# A nanobody against the helical face of a resolvase domain

A tyrosine on one of the target's helices stood at the center of this site, with both CDR1 and CDR2 of a nanobody gathered around it. The target was a resolvase/invertase-type recombinase catalytic domain-containing protein.

Target sequence: MTDILGYARVSTQQQDLDSQRHRLTKAGAIRIFEDVISGKIFDRPGLEELIAYARPNDLLCVVRLDRLGRSLKELLETVEYLKECKIGLMSLEEKIDTSSAAGELVFHAYRQHSCEKVL

Starting nanobody: QVQLQESGGGLVQAGGSLRLSCAVSGIVVIKGNMYWYRQAPGKQRELVAIIRVLAPNRYADSAKGRFTISRDNTKNTVYLQMDNLKPEDTAVYYCNAKRVSGSYWGQGTQVTVSS

The predicted pose of the binder on its target:
């Protein structure tokens, strides 16, 4: 069975974290993993815990893709790592869901569009 | 059952190189942090290197610039490349995995560096 696992990330504001929790729960997340940015590079113990918990074909759900990285490079590295772990990706605002072939195509289009903007 | 099996140790001259391997079964290497420790005769076991999930690797001061930890997802294997070896690197090297289910250790592989 595929579980939806929520991932939330904020700088230091509790009310933003509560908003993300609410949206992820409504999207069907059975558990929410969280990180608070403390100014340290690559300190994402919540994401590490999610990856350790996930089973093949589970979906990582974020409210926005920018929760997975502060740069396009970091985002793409994170998504590739999830793919190697057989964890799918779901994003509420970008409306991406890689659990289907159609959703994979939408994500590939998003990736291509984002690369063009950066160039 | 979780099993970690180290290999690649041996006798090497100072300034030489070795690559240690840790073949892992029962857990997925990329889904959690992996560690290399070493223990020299009469000394406490000490951390050498950590390969982390989506974060930079970490090294003990004694290993920085000379040792490189890496992994191969296809083989579910962790490596420790050791360059410019010194006699003080002589030790039994252990692979370790820390998971919610427990802490798992290999049997160790002997590295001996002669001067």
């Amino acid at each position: 069975m595929t579980d939806i696992l929520g991932y939330a990330r904020v700088s230091t504001q509790q009310q933003d974290l509560d908003s993300q929790r609410h949206r992820l729960t409504k999207a069907g997340a059975i558990r929410i993993f969280e990180d608070v940015i403390s100014g340290k590079i690559f300190d994402r113990p919540g994401l590490e815990e999610l990856i350790a918990y996930a089973r093949p074909n589970d979906l990582l759900c974020v409210v926005r893709l920018d929760r997975l990285g502060r740069s396009l490079k970091e985002l793409l590295e994170t998504v590739e790592y999830l793919k190697e772990c057989k964890i799918g990706l779901m994003s509420l605002e970008e409306k991406i869901d890689t659990s289907s072939a159609a959703g994979e195509l939408v994500f590939h289009a998003y990736r291509q569009h984002s690369c063009e903007k950066v160039l | 059952q979780v099993q970690l099996q180290e290999s690649g140790g041996g006798l090497v001259q100072a300034g030489g190189s070795l690559r240690l391997s840790c073949a892992v079964s029962g857990i997925v290497v990329i889904k959690g942090n992996m560690y290399w420790y070493r223990q020299a005769p009469g000394k406490q076991r000490e951390l050498v290197a950590i390969i982390r999930v989506l974060a930079p690797n970490r090294y003990a001061d004694s290993a920085k610039g000379r040792f490189t930890i890496s992994r191969d997802n296809t083989k579910n294997t962790v490596y420790l490349q050791m360059d410019n070896l010194k006699p003080e690197d002589t030790a039994v090297y252990y692979c370790n995995a820390k998971r919610v289910s427990g802490s798992y250790w290999g049997q160790g592989t002997q590295v001996t560096v002669s001067s």

All structures and binding outcomes here were computational estimates, and none was measured. Numbering runs sequentially along each chain, without an antibody scheme. Every change was made in the binder, and each step was compared with the current lead, the best design up to that point.

At the start, binder I30 in CDR1 made a backbone hydrogen bond to that tyrosine, target Y81, and lay against target E84 and C85. Binder K31 rested on target I51 and hydrogen-bonded to the backbone of target A54. In CDR2, binder V53 met target E48, I51 and Y81, binder L54 sat among target L47, T78 and Y81, and binder P56 touched target F42. The binder's framework R71 both leaned on the tyrosine and hydrogen-bonded to it.

## CDR1 and CDR2 around target Y81

The first step, I30Y+V53D, decreased predicted affinity sharply. Both old side chains had been nonpolar neighbors of target Y81, and the variant could not be placed reliably. An aspartate beside target I51 and the acidic E48 would plausibly pay for both desolvation and repulsion, though the bulkier tyrosine may have contributed.

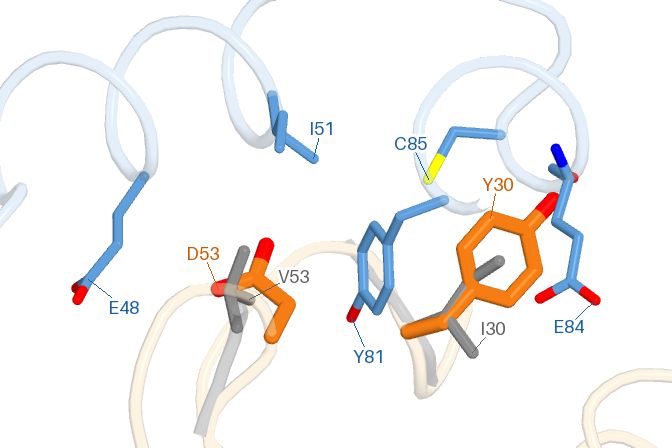
I30Y+V53D laid onto the earlier pose near target E48, I51, Y81, E84 and C85, with old side chains gray, new ones orange and target residues blue. Here and below, any dashes link polar atoms that lie close in one sampled model; the description keeps to bonds found in a majority of the models.

With V53K+L54V+A55F+P56W, predicted affinity fell steeply. This rewrote the CDR2 tip, putting a charge where valine had met target I51, shortening the leucine by target L47 and adding large aromatic rings. No dependable pose emerged, so the loss could not be assigned to any one change.

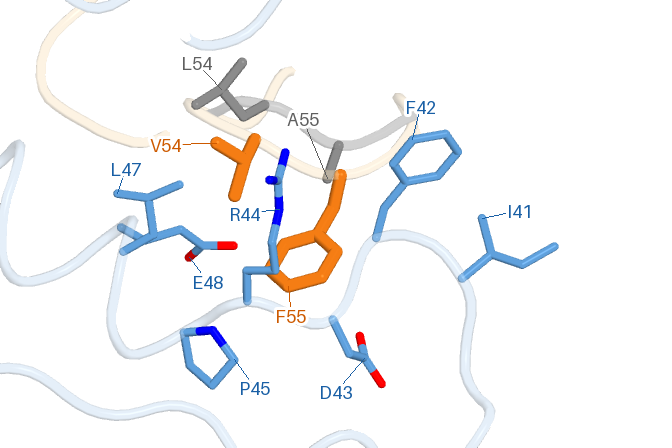
L54V and A55F laid onto the earlier pose, beside target F42, D43, R44, L47 and E48.

I30T+N33K+V53A+L54M also brought a large predicted decrease. Binder N33 had only grazed target E48, whereas the other replaced residues surrounded target Y81. Threonine and alanine offer less nonpolar surface and methionine is more flexible than leucine, so the fit may have loosened, but the model was too uncertain to show it.

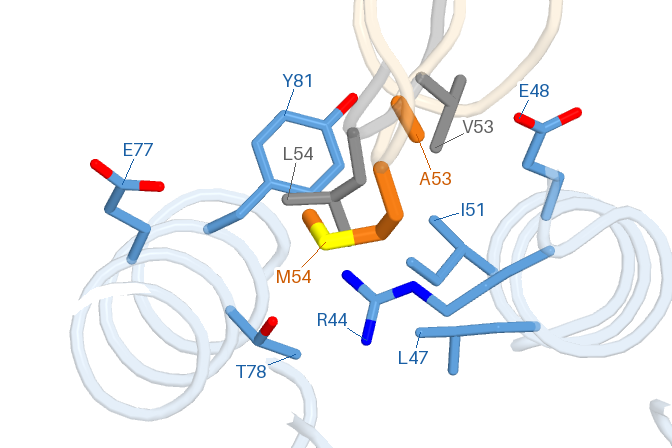
L54M and V53A among target L47, E48, I51, T78 and Y81.

Next came K31G+N33R+L54P+A55L, and predicted affinity dropped far below the current lead's. Glycine removed the side chain that had rested on target I51, and proline probably could not match leucine's reach toward target L47 and T78. The new contacts were unresolved.

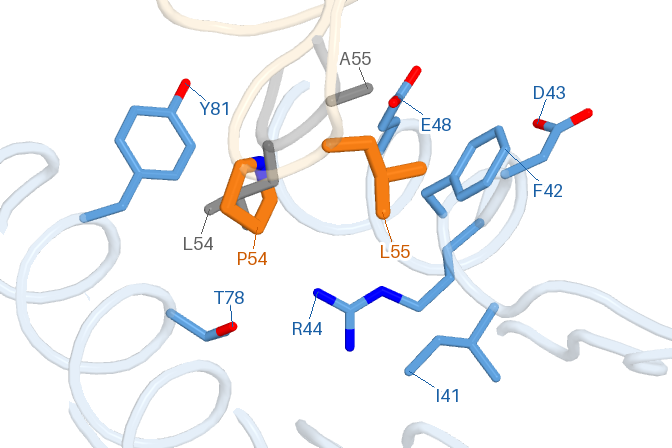
L54P and A55L with target F42, D43, R44, E48, T78 and Y81.

K31R+P56T decreased predicted affinity. The arginine hydrogen-bonded to the backbone of target I51, A54 and C85, and its side chain lay on C85 where the lysine had lain on I51. Threonine lost the proline's contact with target F42. The added hydrogen bonds apparently did not repay the altered packing or the loss of a loop-stiffening proline.

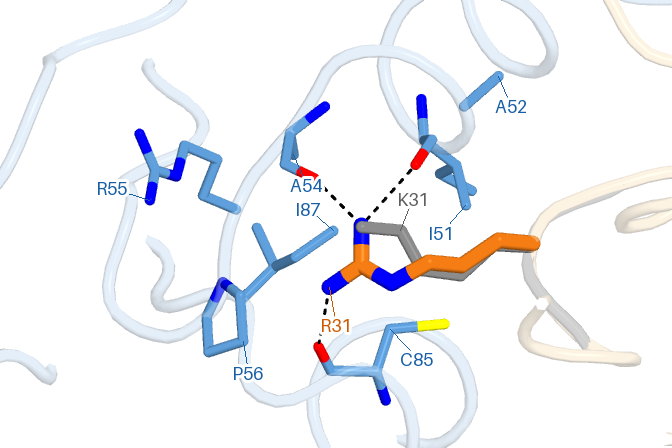
K31R beside target I51, A52, A54, C85 and I87.

For L54I+R58Q, the predicted decrease in affinity was large. Binder R58 had merely brushed target D43, while binder L54 was nestled among target L47, T78 and Y81, making the leucine the likelier cause. Isoleucine has the same size but branches nearer the backbone, so shape may matter here as well as hydrophobicity. Without a trustworthy pose, that remained an inference.

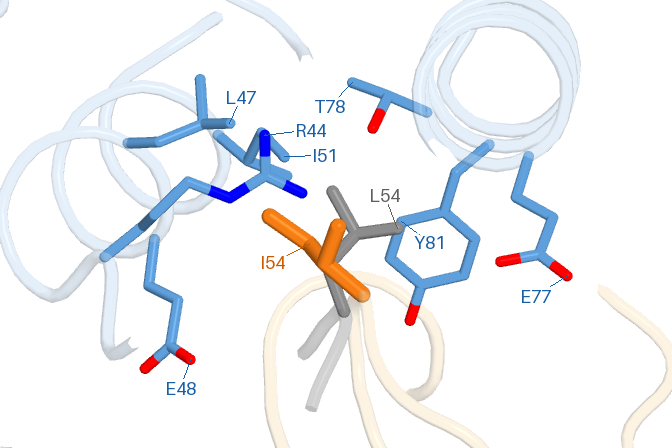
L54I among target L47, E48, I51, T78 and Y81.

I30K+V53T+L54Q+P56L lowered predicted affinity greatly. The nonpolar side chains around target Y81 all became polar or charged, and the binder no longer had a well-defined position. Burying such groups without suitable partners would be expected to be costly.

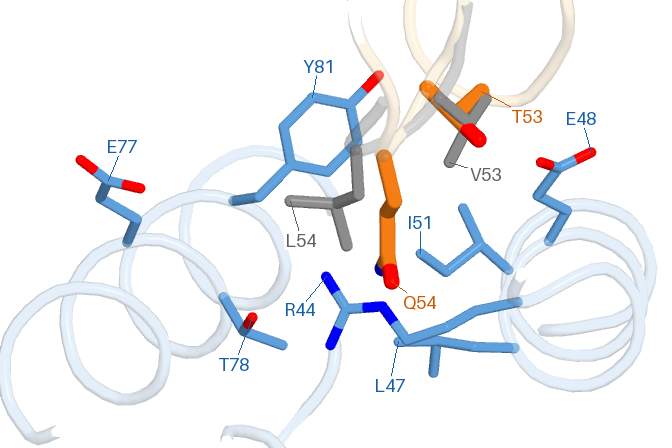
L54Q and V53T laid onto the earlier pose, near target L47, E48, I51, T78 and Y81.

Predicted affinity decreased heavily with K31M+V53I+L54F+P56L as well. Every replacement was hydrophobic, yet no convincing complex formed. Isoleucine and phenylalanine may have crowded the space that valine and leucine had occupied between target L47, I51 and Y81.

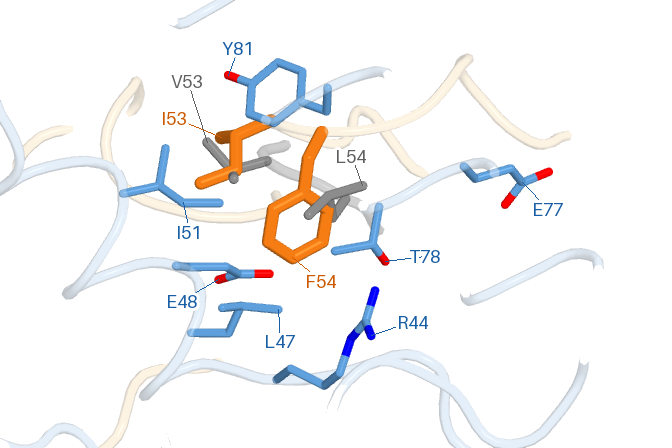
L54F and V53I beside target L47, E48, I51, T78 and Y81.

## The target helix from E48 to Y53 and the loop beyond

N33K+V53P+R99H+V100L increased predicted affinity and became the current lead. In CDR3, binder R99 and V100 had made no lasting contact, but now L100 lay against target A52 and H99 just reached it. Binder P53 kept the valine's contact with target Y81 while giving up those with E48 and I51, and binder K33, like the asparagine, only skimmed target E48. The new CDR3 foothold and a stiffer CDR2 were both plausible contributors, but neither was isolated. All the changes were carried forward.

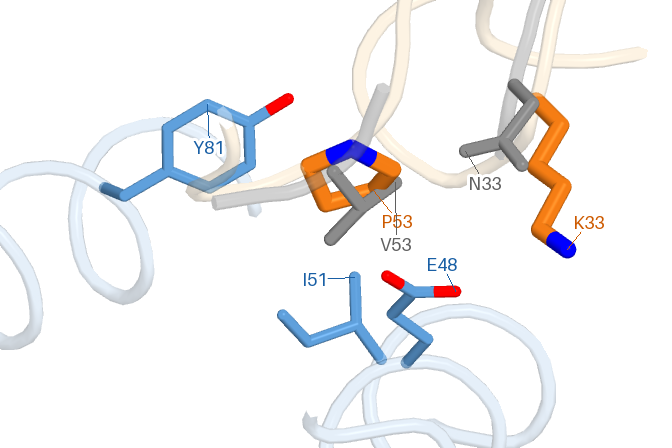
V53P and N33K with target E48, I51 and Y81.

Adding V28P+K31Q raised predicted affinity again, and this variant took over as the current lead. Binder K31 had been lying on target I51 and C85 and bonding to the backbone of target A54. Glutamine kept all of that and added a hydrogen bond to the I51 backbone, a natural role for a neutral amide. Elsewhere, binder P53 gained contact with target I51, and binder H99 bonded to the backbone of target A52. Binder position 28 had no steady contact before or after, so any effect of that proline was presumably through loop shape.

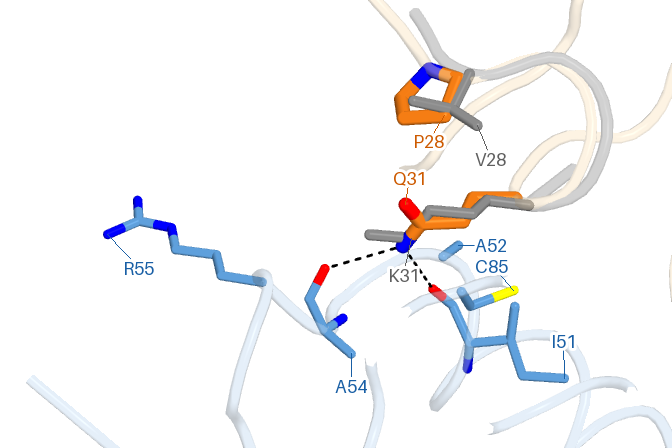
K31Q and V28P, shown with target I51, A52, A54, R55 and C85.

I30F+Q31R+P53H+L100V produced a steep decrease in predicted affinity. Larger rings replaced the side chains flanking target Y81, arginine replaced the backbone-binding glutamine, and valine shortened the leucine that by now touched target A52 and Y53. Crowding and lost reach were both possible, but the variant's placement was too doubtful to tell.

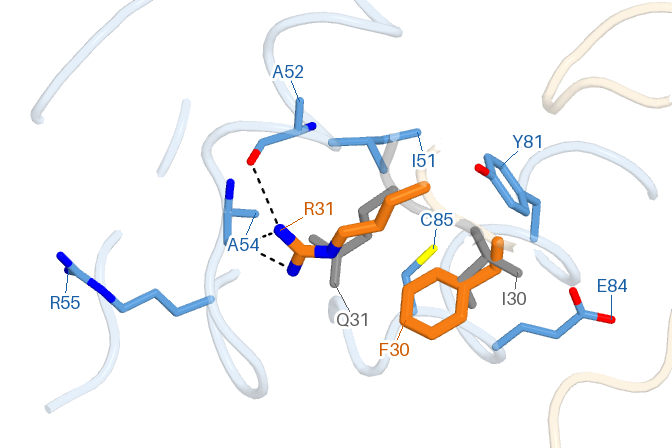
Q31R and I30F near target I51, A54, Y81, E84 and C85.

## The acidic edge at target D43 and E48, and its surroundings

After I30W+R52Q+L54V+L100V, predicted affinity was far lower. In the current lead, binder R52 formed salt bridges with target D43 and E48, which a neutral glutamine cannot do. The step also shortened both contacting leucines and introduced a bulky tryptophan near target E84 and C85. Any of these could explain why no credible binding arrangement was found.

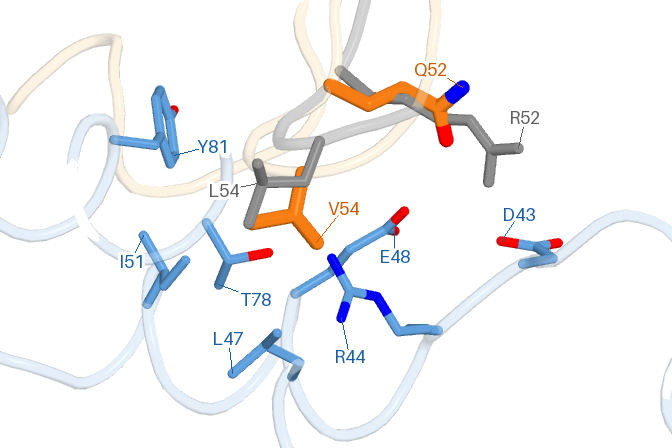
L54V and R52Q with target D43, L47, E48, T78 and Y81.

A55N+R58D decreased predicted affinity. Binder A55 had hardly reached target E48, whereas the asparagine hydrogen-bonded to it and to the backbone of target R44, and lay against D43 and R44. Binder R52 and L54 also gained contact with target E48 and I51, respectively, so the contacts did not explain the loss. Binder position 58 had no steady partner either way, although an aspartate there might repel the acidic edge from a distance.

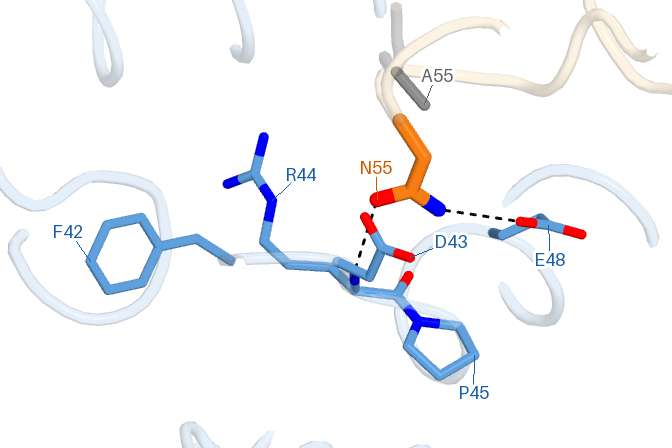
A55N beside target F42, D43, R44, P45 and E48.

A large decrease in predicted affinity followed Q31R+P53V+A55R+L100V. Locally the model looked attractive: binder R31 added a bond to the backbone of target C85 and reached I87, binder V53 regained target E48, and binder R55 formed salt bridges with target D43 and E48. However, binder V100 no longer held target A52 and Y53, binder H99 let go of A52, and binder K33 lost the salt bridge to target E48 that it made in the current lead. The new contacts seemingly could not make up for CDR3 disengaging, and binder R55 may have competed with K33 for the same carboxylate.

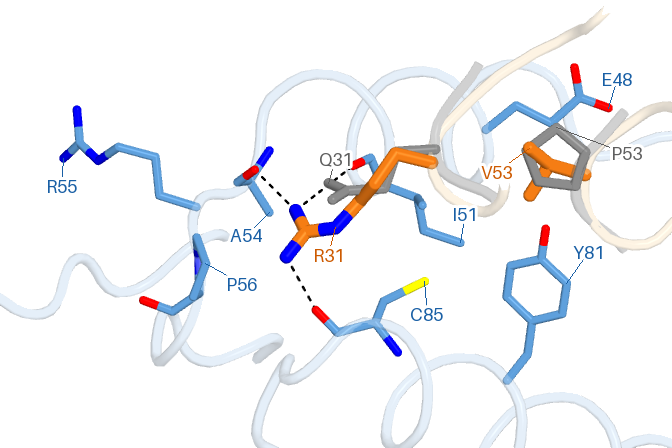
Q31R and P53V with target E48, I51, A54, Y81 and C85.

Q31K+G32A+S101G+G102R left predicted affinity about the same, and the current lead was kept. Lysine preserved the contacts with target I51, C85 and A54 but lacked glutamine's bond to the I51 backbone. Binder P53 also slipped off target I51, and binder H99 lost its hydrogen bond to target A52. The other changed positions never engaged the target steadily. This even result cautioned against crediting the earlier gain to glutamine alone.

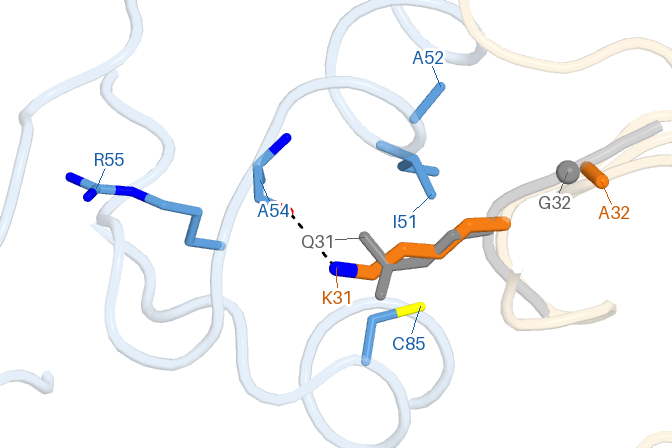
Q31K and G32A near target I51, A52, A54, R55 and C85.

Predicted affinity was essentially unchanged by R52K+P56R, which was not carried forward. Lysine reproduced arginine's salt bridges with target D43 and E48, suggesting that either positive side chain could serve. Binder P56 had no stable contact in the current lead, and its replacement only brushed target F42.

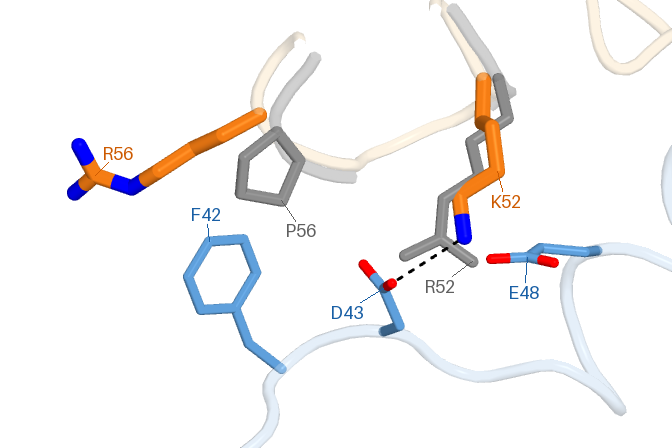
R52K and P56R beside target F42, D43 and E48.

P53L+L100V decreased predicted affinity sharply. The compact proline had fitted against target I51 and Y81, and binder L100 had reached target A52 and Y53. The variant could not be positioned with confidence, perhaps because one side chain was now too large and the other too short.

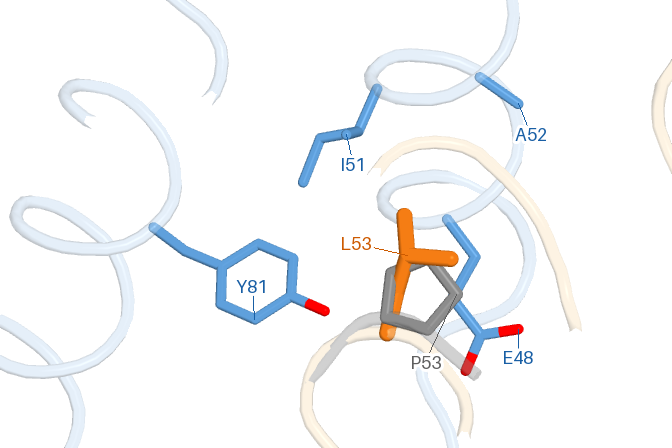
P53L among target E48, I51, A52 and Y81.

With G32A+R52K+R58D+S101R, predicted affinity went down. This time binder K52 bridged only to target D43, missing E48. Binder Q31 lost its contact with target C85, while binder L54 gained one with target I51. The other changed residues had no steady partners before or after. Since G32A and R52K had each appeared in a neutral step and R58D in a losing one, the aspartate was a reasonable suspect, though it was never tested alone.

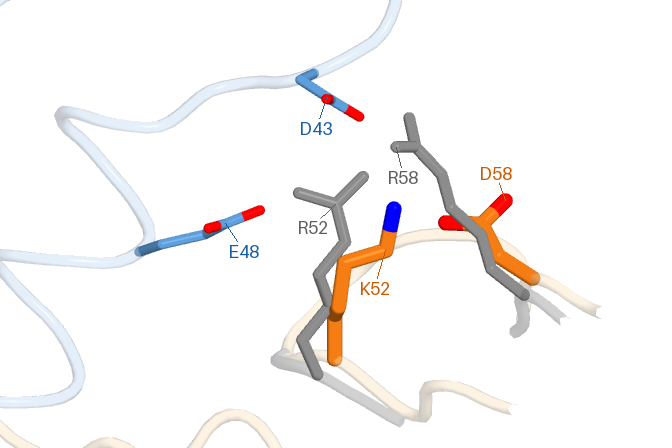
R52K and R58D with target D43 and E48.

## What this target wants from a binder

The best design carried V28P+K31Q+N33K+V53P+R99H+V100L. Its predicted affinity was far above that of the starting nanobody, and its interface was modelled with confidence.

Final nanobody: QVQLQESGGGLVQAGGSLRLSCAVSGIPVIQGKMYWYRQAPGKQRELVAIIRPLAPNRYADSAKGRFTISRDNTKNTVYLQMDNLKPEDTAVYYCNAKHLSGSYWGQGTQVTVSS

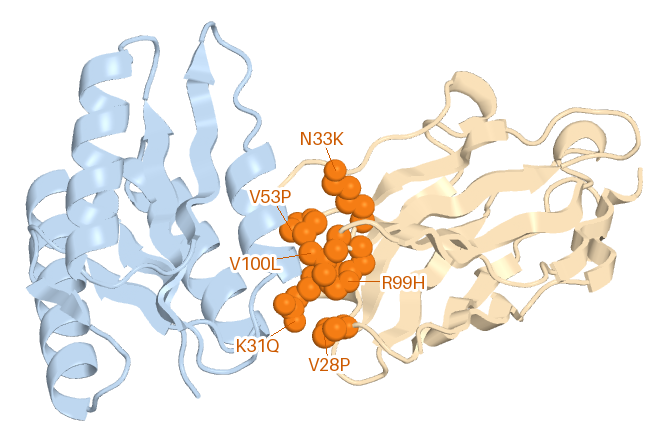
The whole final complex, with the target pale blue, the binder pale orange and side chains that differ from the start as orange spheres.

The predictions favored a closely fitted nonpolar collar around target Y81, made of binder I30, P53 and L54, supported by framework R71 on the tyrosine and framework N73 on target E84. Every variant that replaced binder I30 or L54 fared far worse, although always alongside other changes. Binder position 53 appeared to suit a compact residue, valine at the start and proline in the best design.

Around that center, the models favored a hydrogen-bond donor at binder position 31, glutamine or lysine, for the target backbone near I51 and A54. They favored positive charge at binder positions 33 and 52, facing target E48 and D43. In CDR3, they favored binder H99 on target A52, and a leucine at binder position 100 long enough to reach target A52 and Y53.

The predictions argued against charge, polarity or extra bulk in the collar, against shortening either contacting leucine and, more tentatively, against an acidic residue at binder position 58. Extra hydrogen bonds and salt bridges were not enough in themselves: the favored designs held the tyrosine patch and the neighboring helix at the same time.